The target was a bacterial protein from Streptosporangiales containing a spore germination immunoglobulin-like domain. The binder, a nanobody, addressed a site made mostly of strands, with a few loop residues.

Target sequence: MKVPAEQLAGMLHGQVVDPGAQPTHVVHRDEGWTVDVSWEVTGELVDWLAGCWQLEIIADLMGGGETRHPSPPVELTFTPGSGRYTASIPMRGQLAPGTYDLVVNLTTTTAAGTAGALGGFVVISKVTVKE

Starting nanobody: QVQLQESGGGLVQAGGSLRLSCAASGSTISNYLVGWYRQAPGKQRELVAVISVGVTDYADSVKGRFTISRDNAKNTVYLQMDSLRPEDTAVYYCNAELRPFNYENYWGQGTQVTVSS

In silico complex, binder last:
Amino acid sequence: MKVPAEQLAGMLHGQVVDPGAQPTHVVHRDEGWTVDVSWEVTGELVDWLAGCWQLEIIADLMGGGETRHPSPPVELTFTPGSGRYTASIPMRGQLAPGTYDLVVNLTTTTAAGTAGALGGFVVISKVTVKE
Amino acid sequence: QVQLQESGGGLVQAGGSLRLSCAASGSTISNYLVGWYRQAPGKQRELVAVISVGVTDYADSVKGRFTISRDNAKNTVYLQMDSLRPEDTAVYYCNAELRPFNYENYWGQGTQVTVSS
Repeated sequence: MKVPAEQLAGMLHGQVVDPGAQPTHVVHRDEGWTVDVSWEVTGELVDWLAGCWQLEIIADLMGGGETRHPSPPVELTFTPGSGRYTASIPMRGQLAPGTYDLVVNLTTTTAAGTAGALGGFVVISKVTVKE
Repeated sequence: QVQLQESGGGLVQAGGSLRLSCAASGSTISNYLVGWYRQAPGKQRELVAVISVGVTDYADSVKGRFTISRDNAKNTVYLQMDSLRPEDTAVYYCNAELRPFNYENYWGQGTQVTVSS
């Protein structure tokens, strides 16, 4: 079932940010870098949403495995009257040196704590973590 | 516009404890990246602890001794400082940053912490 866009639609953006608050694809492991995330839900049904967002970064090492940050995911309750959300996730020291695809992964839970129907992801390609 | 007011500094003997408060007014800071920084005389300002969306991080020099926390109902971020040492003597500053849509960056005026031996 599709919901018409005027009833419910969403956007998700993410970027890696250096300690100087500048977007980058190259960071030093032990400096205060973050993944900055914004998302927006629009439409007539926004005020009827209940539950929480779950936000995590899936770090996919090229030629290696995946890790998730933070663990457990960030939880944000739905904001009445606003469909706009932001988060800055501190990443200092979380990834070994290497080249990654970083997946900003956004899911929902219902008020009962079960998996919700809303979600999305965006990929930040070729992020290099140096010593 | 956000205003940050630090409090809780003072003189304490080594091994003692202090709790710093960073109270925000003007807007809620629950989704801001909030940090405590310190600057001793003749030294550069250094990060002590940061909290964002419930994720915390600490400088190595304070891990296990300091705890950052947030009370969203009071719009306040705390730094609990235990097992204080003379080298913790500094002016402590609260910083709040909001990203990513619009960059906002606010500093408090600082509170002095003095640890005597």

All structures and binding effects were computed, so experiments might show something different. Numbering runs sequentially along each chain, not by an antibody scheme.

Initially, the nanobody's CDR2 loop lay against target Pro70, Val74, Pro90 and Arg92, while CDR3 met target residues including Thr34, Asp36, Ser38 and Thr86. Every change was made to the working design, the best nanobody so far.

## Design 1: Phe101Trp

Phe101Trp, in CDR3, was predicted to improve binding and was kept. Phenylalanine had rested on target Ser38 and Thr86. The larger tryptophan also reached target Met11, Glu40 and Arg84, and hydrogen-bonded to the Tyr85 backbone, possibly explaining the gain. Target Thr86 acquired a hydrogen bond with binder Arg99's backbone, but lost its bond to Asn31 and its packing with Pro100.

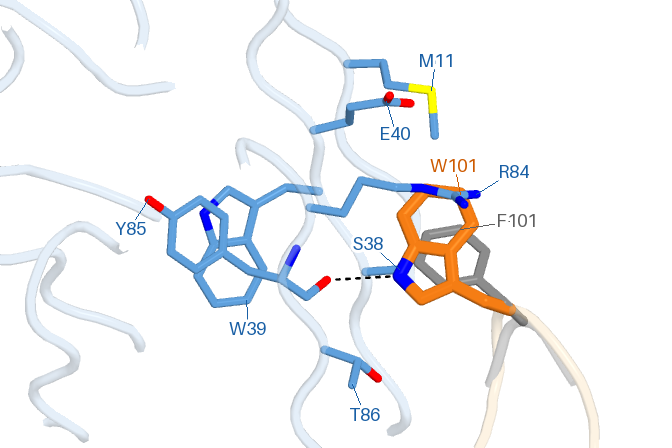
Phe101Trp, with the old side chain gray, the new one orange, and target residues including Glu40, Arg84 and Tyr85 blue. Throughout, dashed lines are the polar contacts of just the one model drawn; a bond that most other predictions lack is treated as absent in the text.

## Design 2: Leu98Val and Tyr103Lys

Together, Leu98Val and Tyr103Lys in CDR3 were predicted to be strongly deleterious. Leu98 had grazed target Thr86, and Tyr103 had covered target Ala21. The variant could not be placed reliably. Charged lysine may suit alanine's methyl group poorly, but its effect was not isolated.

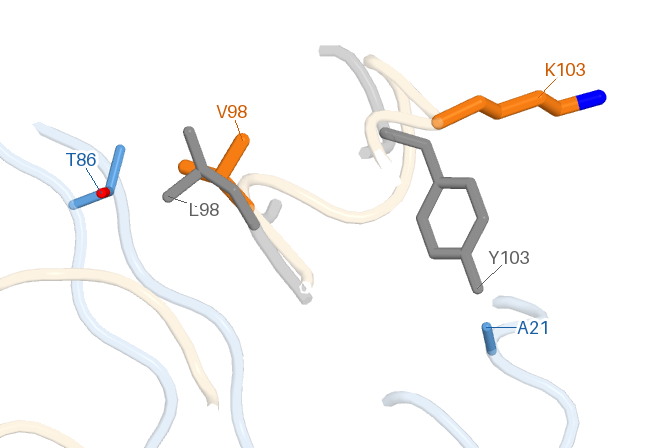
Leu98Val and Tyr103Lys with target Thr86 and Ala21.

## Design 3: Arg99Val

With Arg99Val, the nanobody was expected to be a much weaker binder, and its position became uncertain. This CDR3 arginine had hydrogen-bonded to target Thr34 and formed a salt bridge with Asp36. Valine's short, nonpolar side chain can do neither, which probably explained the loss.

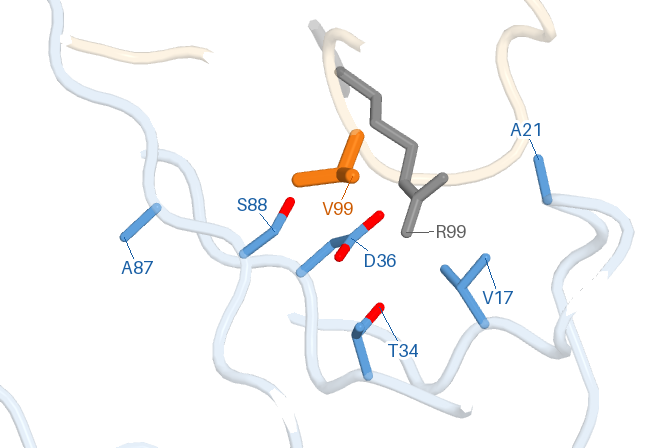
Arg99Val, overlaid on the earlier pose, near target Thr34 and Asp36.

## Design 4: Leu98Ile

Leu98Ile was predicted to be neutral and was not adopted. Isoleucine packed against target Thr86, which leucine had only brushed, but the closer contact brought no evident advantage.

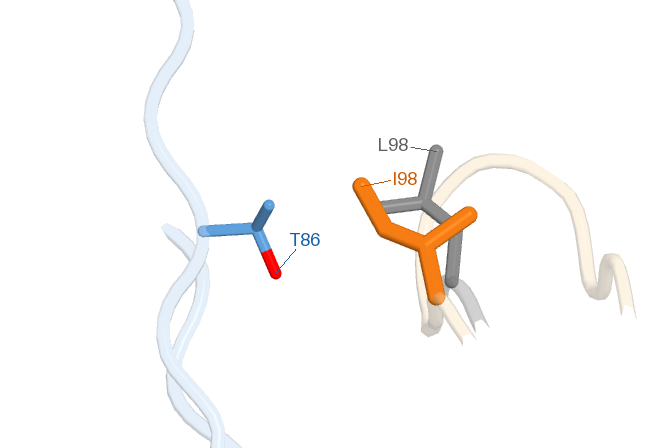
Leu98Ile beside target Thr86.

## Design 5: Pro100Val

Pro100Val was predicted to destabilize the complex greatly. Proline had sat against target Val37 and Ser38, and no dependable arrangement emerged with valine. Both are nonpolar, so proline's restraint on the CDR3 backbone may have been what mattered.

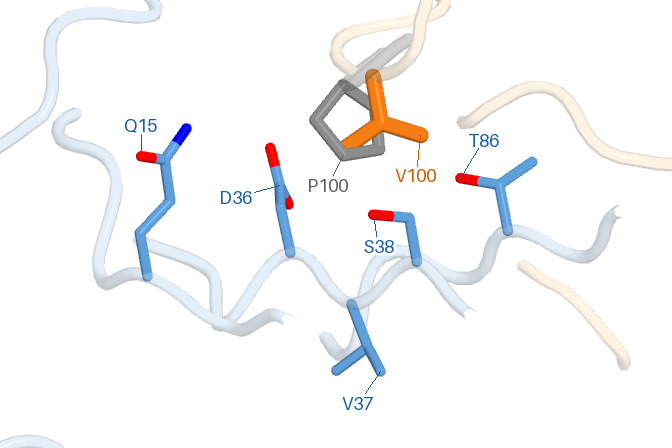
Pro100Val near target Asp36, Val37 and Ser38.

## Design 6: Ser52Gly and Pro100Glu

Combining Ser52Gly with Pro100Glu was predicted to impair binding severely, leaving the new contacts unresolved. In CDR2, Ser52 had touched target Pro90 and hydrogen-bonded to the Ser88 backbone. Glycine removed that side chain, while glutamate replaced the rigid proline with a negative charge near target Asp36. Either could have hurt.

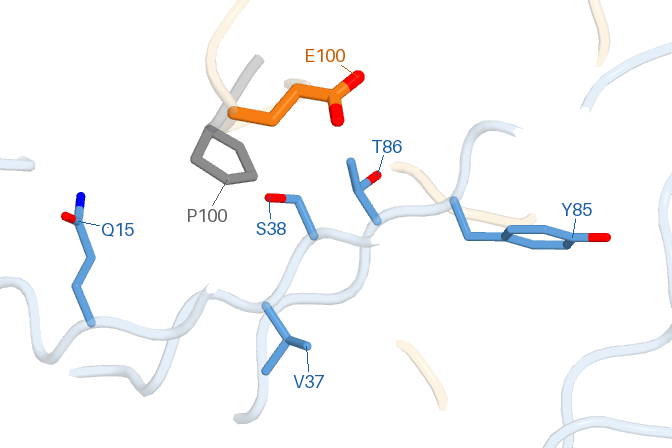
Pro100Glu near target Val37, Ser38 and Thr86.

## Design 7: Val50Asn and Val55Pro

A far weaker binder was expected from Val50Asn with Val55Pro, both in CDR2. Val50 had skimmed target Pro90, while Val55 had packed against Pro70 and Pro90. No trustworthy complex emerged, perhaps because added polarity or a constrained backbone fitted this nonpolar patch badly.

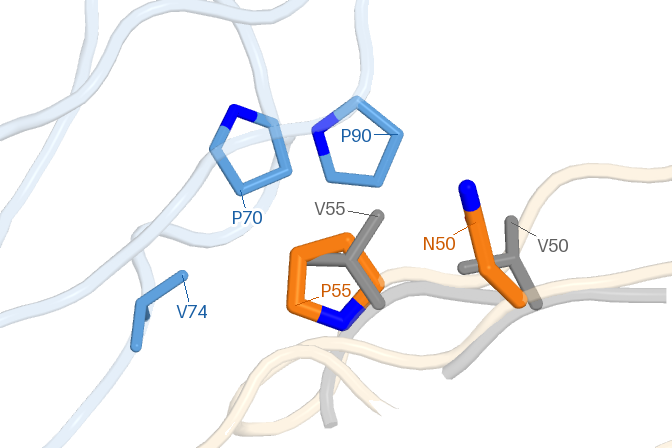
Val50Asn and Val55Pro with target Pro70, Val74 and Pro90.

## Design 8: Val53Arg and Asp57Tyr

The CDR2 pair Val53Arg and Asp57Tyr was predicted to be highly deleterious, with no reliable placement. Val53 had contacted target Val74 and Ala87, unpromising neighbours for a long, charged arginine. Tyrosine, meanwhile, could not reproduce Asp57's salt bridge to target Arg92.

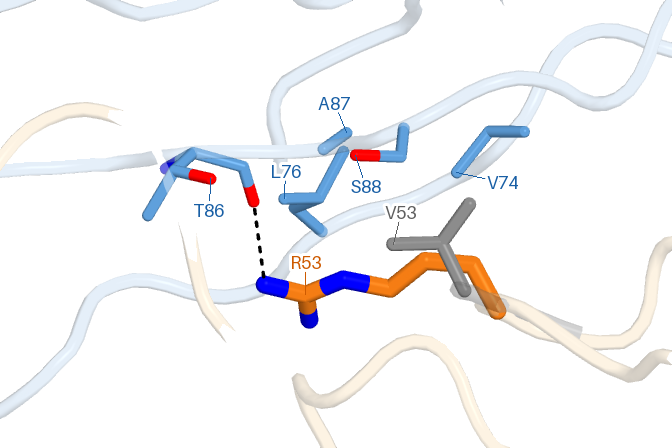
Val53Arg near target Val74, Leu76 and Ala87.

## Design 9: Asn31Ser and Tyr58Val

Asn31Ser in CDR1 and Tyr58Val in CDR2 were jointly predicted to be beneficial, and both entered the working design. Asn31 had lightly touched target Thr86, whereas serine made no lasting contact. Position 58 kept its hydrogen bond to target Arg92, which used the binder's backbone and needed no tyrosine ring. These contacts did not explain the gain.

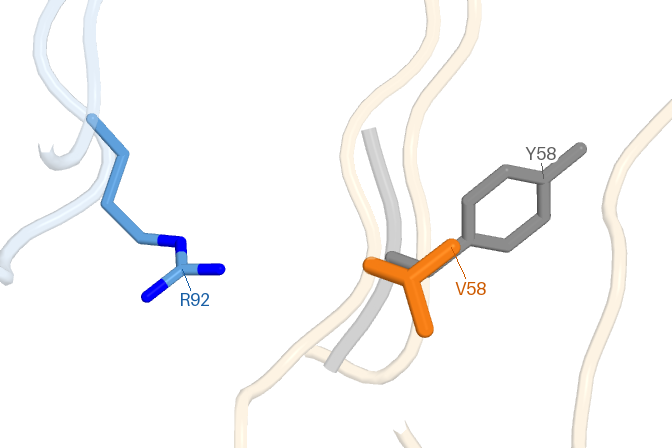
Tyr58Val beside target Arg92.

## Design 10: Ser52Phe

Ser52Phe was predicted to stabilize the complex and was carried forward. Serine's hydrogen bond to the target Ser88 backbone disappeared, but phenylalanine spread across Val74, Ala87, Ser88, Ile89 and Pro90. Covering this largely nonpolar surface probably outweighed the lost bond. Binder Val55 also gained contact with target Val74, while binder Val53 left target Ala87.

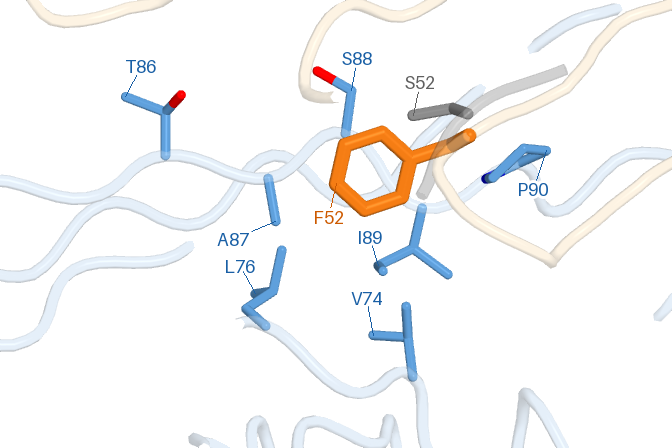
Ser52Phe with target residues including Val74, Ile89 and Pro90.

## Design 11: Glu97Phe

In CDR3, Glu97Phe was predicted to impair binding sharply. Glutamate had made only glancing contact with target Ala21, too little to explain the loss, and the variant's placement was uncertain. The bulky ring may have disturbed the loop.

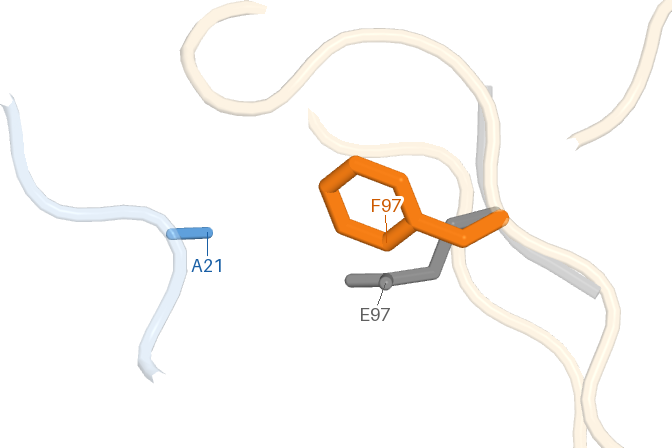
Glu97Phe, overlaid on the earlier pose, near target Ala21.

## Design 12: Pro100Ile

The Pro100Ile variant was expected to be a much weaker binder. Proline had been resting on target Ser38 and Thr86, and isoleucine yielded no convincing complex. Again, nonpolar bulk seemed no substitute for proline's ring.

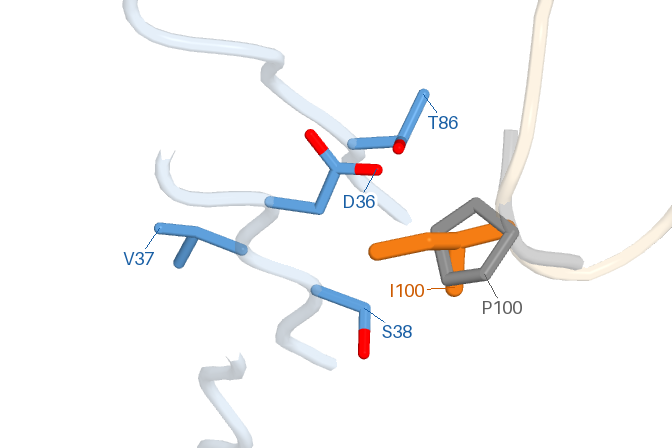
Pro100Ile near target Ser38 and Thr86.

## Design 13: Leu98Val and Pro100Val

Leu98Val with Pro100Val was predicted to destabilize the complex markedly. Local contacts survived: Val98 grazed target Thr86, and Val100 met Ser38 and Thr86. Farther away, target Val74 lost binder Val55, and target Arg92 lost its hydrogen bond to binder Val58 and salt bridge to framework Asp60. Altering CDR3 may have shifted how the whole nanobody sat.

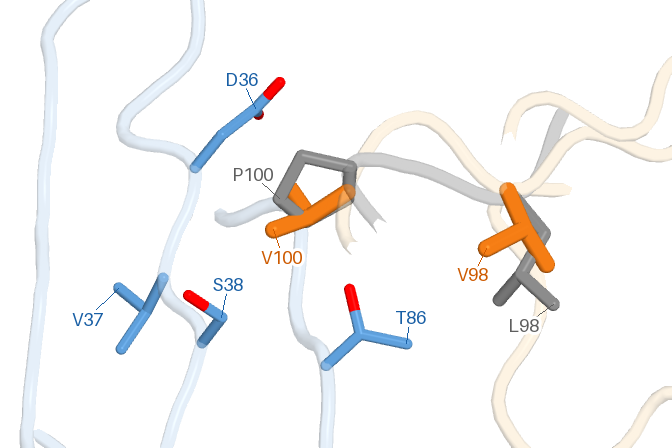
Leu98Val and Pro100Val near target Ser38 and Thr86.

## Design 14: Asp57Asn and Val58Ile

Asp57Asn plus Val58Ile was predicted to be very deleterious, and the bound geometry was unclear. Both original residues had engaged target Arg92. Asparagine resembles aspartate but lacks its charge, making the lost salt bridge a plausible cause, though isoleucine may have contributed.

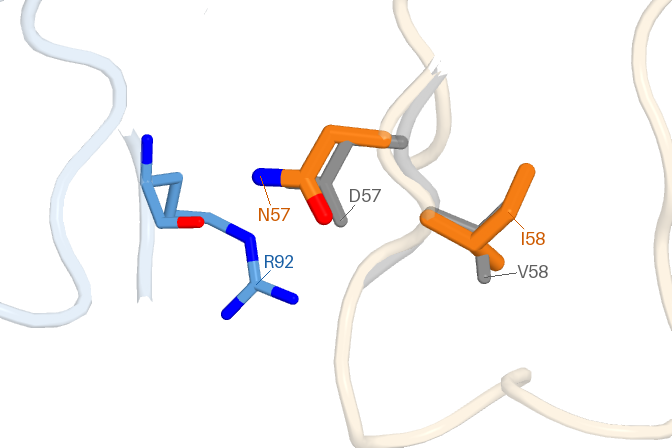
Asp57Asn and Val58Ile, overlaid on the earlier pose, beside target Arg92.

## Design 15: Leu33Val and Phe52Ser

Making Leu33Val and Phe52Ser together was predicted to impair binding greatly. Leu33, in CDR1, had leaned on target Ser88, part of the patch under binder Phe52. Shrinking both side chains probably removed useful packing, although no dependable structure showed this.

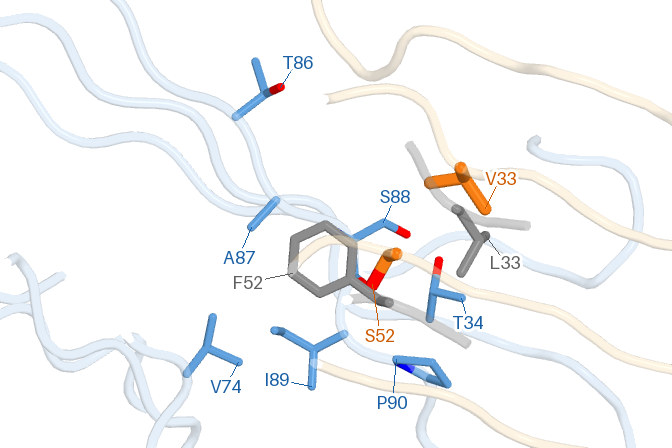
Leu33Val and Phe52Ser near target Val74, Ser88 and Pro90.

## Design 16: Glu97Thr and Trp101Val

A stronger binder was expected from Glu97Thr with Trp101Val, and this became the working design. Thr97 gave up glutamate's faint contact with target Ala21. Val101 retained only target Thr86 among tryptophan's partners, while binder Pro100 gained packing against target Asp36. Tryptophan's broad reach was thus dispensable here. Smaller residues may have let CDR3 settle better, but neither change could be credited alone.

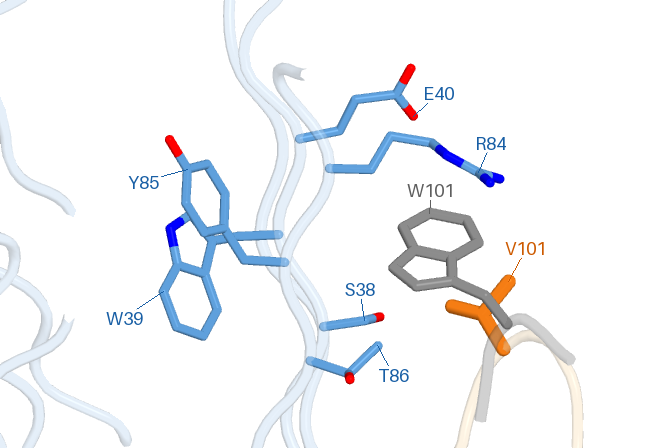
Trp101Val with target residues including Ser38, Arg84 and Thr86.

## Design 17: Phe52Leu and Val55Trp

Phe52Leu and Val55Trp together were predicted to destabilize the complex severely, with no credible placement. Phe52 had covered target Val74 and Ala87 through Pro90, and Val55 had met Pro70, Val74 and Pro90. Both replacements were hydrophobic, suggesting that shape mattered too.

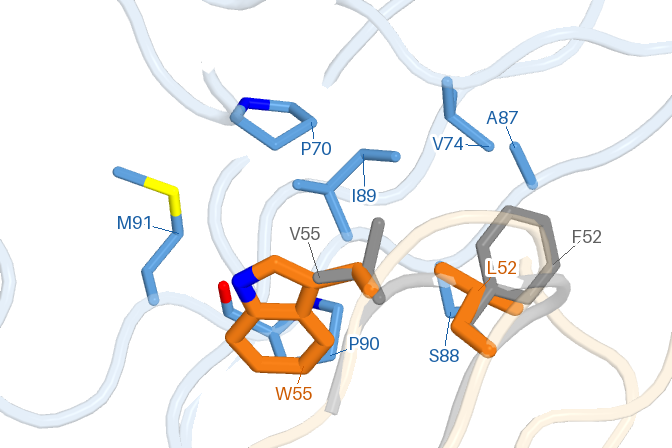
Phe52Leu and Val55Trp, overlaid on the earlier pose, near target Pro70, Val74 and Pro90.

## Design 18: Val58Ile and Arg99Thr

Val58Ile paired with Arg99Thr was predicted to be strongly deleterious, and its contacts could not be established. Val58's backbone had bonded to target Arg92, while Arg99 had engaged target Ala21, Thr34 and Asp36. Losing arginine was the likelier cause, given Arg99Val, but Val58Ile was never tested alone.

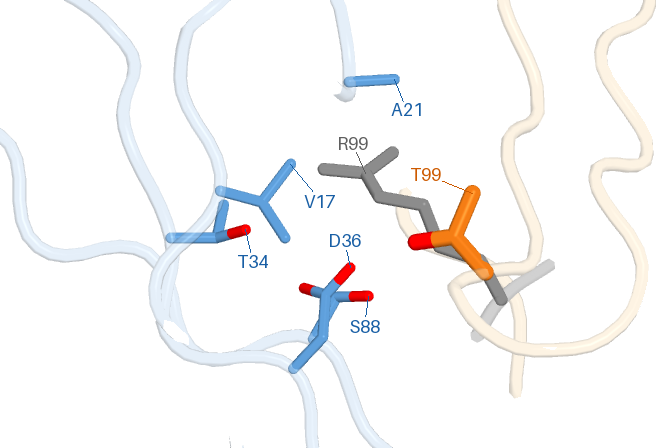
Arg99Thr, overlaid on the earlier pose, near target Ala21, Thr34 and Asp36.

## The resulting nanobody

Design 16 was the best overall and was expected to be a far stronger binder than the start. It carried Asn31Ser, Ser52Phe, Tyr58Val, Glu97Thr and, by way of tryptophan, Phe101Val.

Final sequence: QVQLQESGGGLVQAGGSLRLSCAASGSTISSYLVGWYRQAPGKQRELVAVIFVGVTDVADSVKGRFTISRDNAKNTVYLQMDSLRPEDTAVYYCNATLRPVNYENYWGQGTQVTVSS

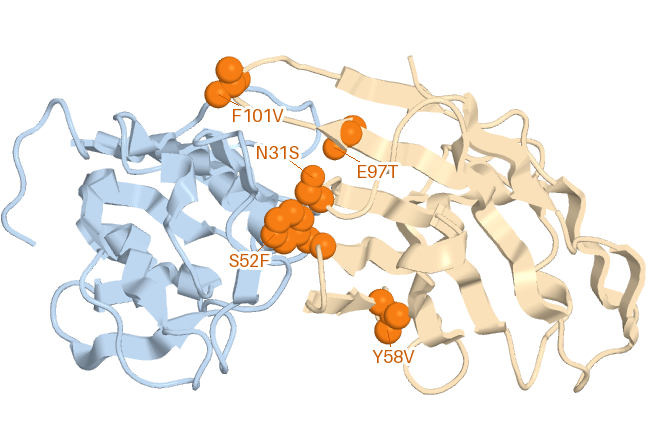
The final complex, with the target pale blue, the binder pale orange, and side chains differing from the start as orange spheres.

## What the predictions favored

In CDR2, the predictions favored an aromatic Phe52, flanked by compact valines at 50, 53 and 55, over the nonpolar patch around target Val74 and Pro90. Binder Leu33 added packing on target Ser88. Target Arg92 was held by the binder's acidic Asp57 and Asp60 and the backbone at 58.

In CDR3, they favored long, positive Arg99 facing target Thr34 and Asp36, followed by rigid Pro100. Position 101 was more permissive, accepting tryptophan or, alongside Thr97, valine. The clearest things to avoid were replacing Arg99 or Pro100 and placing phenylalanine at 97. Paired changes also argued against removing Asp57's charge, shrinking Phe52, or giving the valines at 50, 53 and 55 polar or bulky replacements.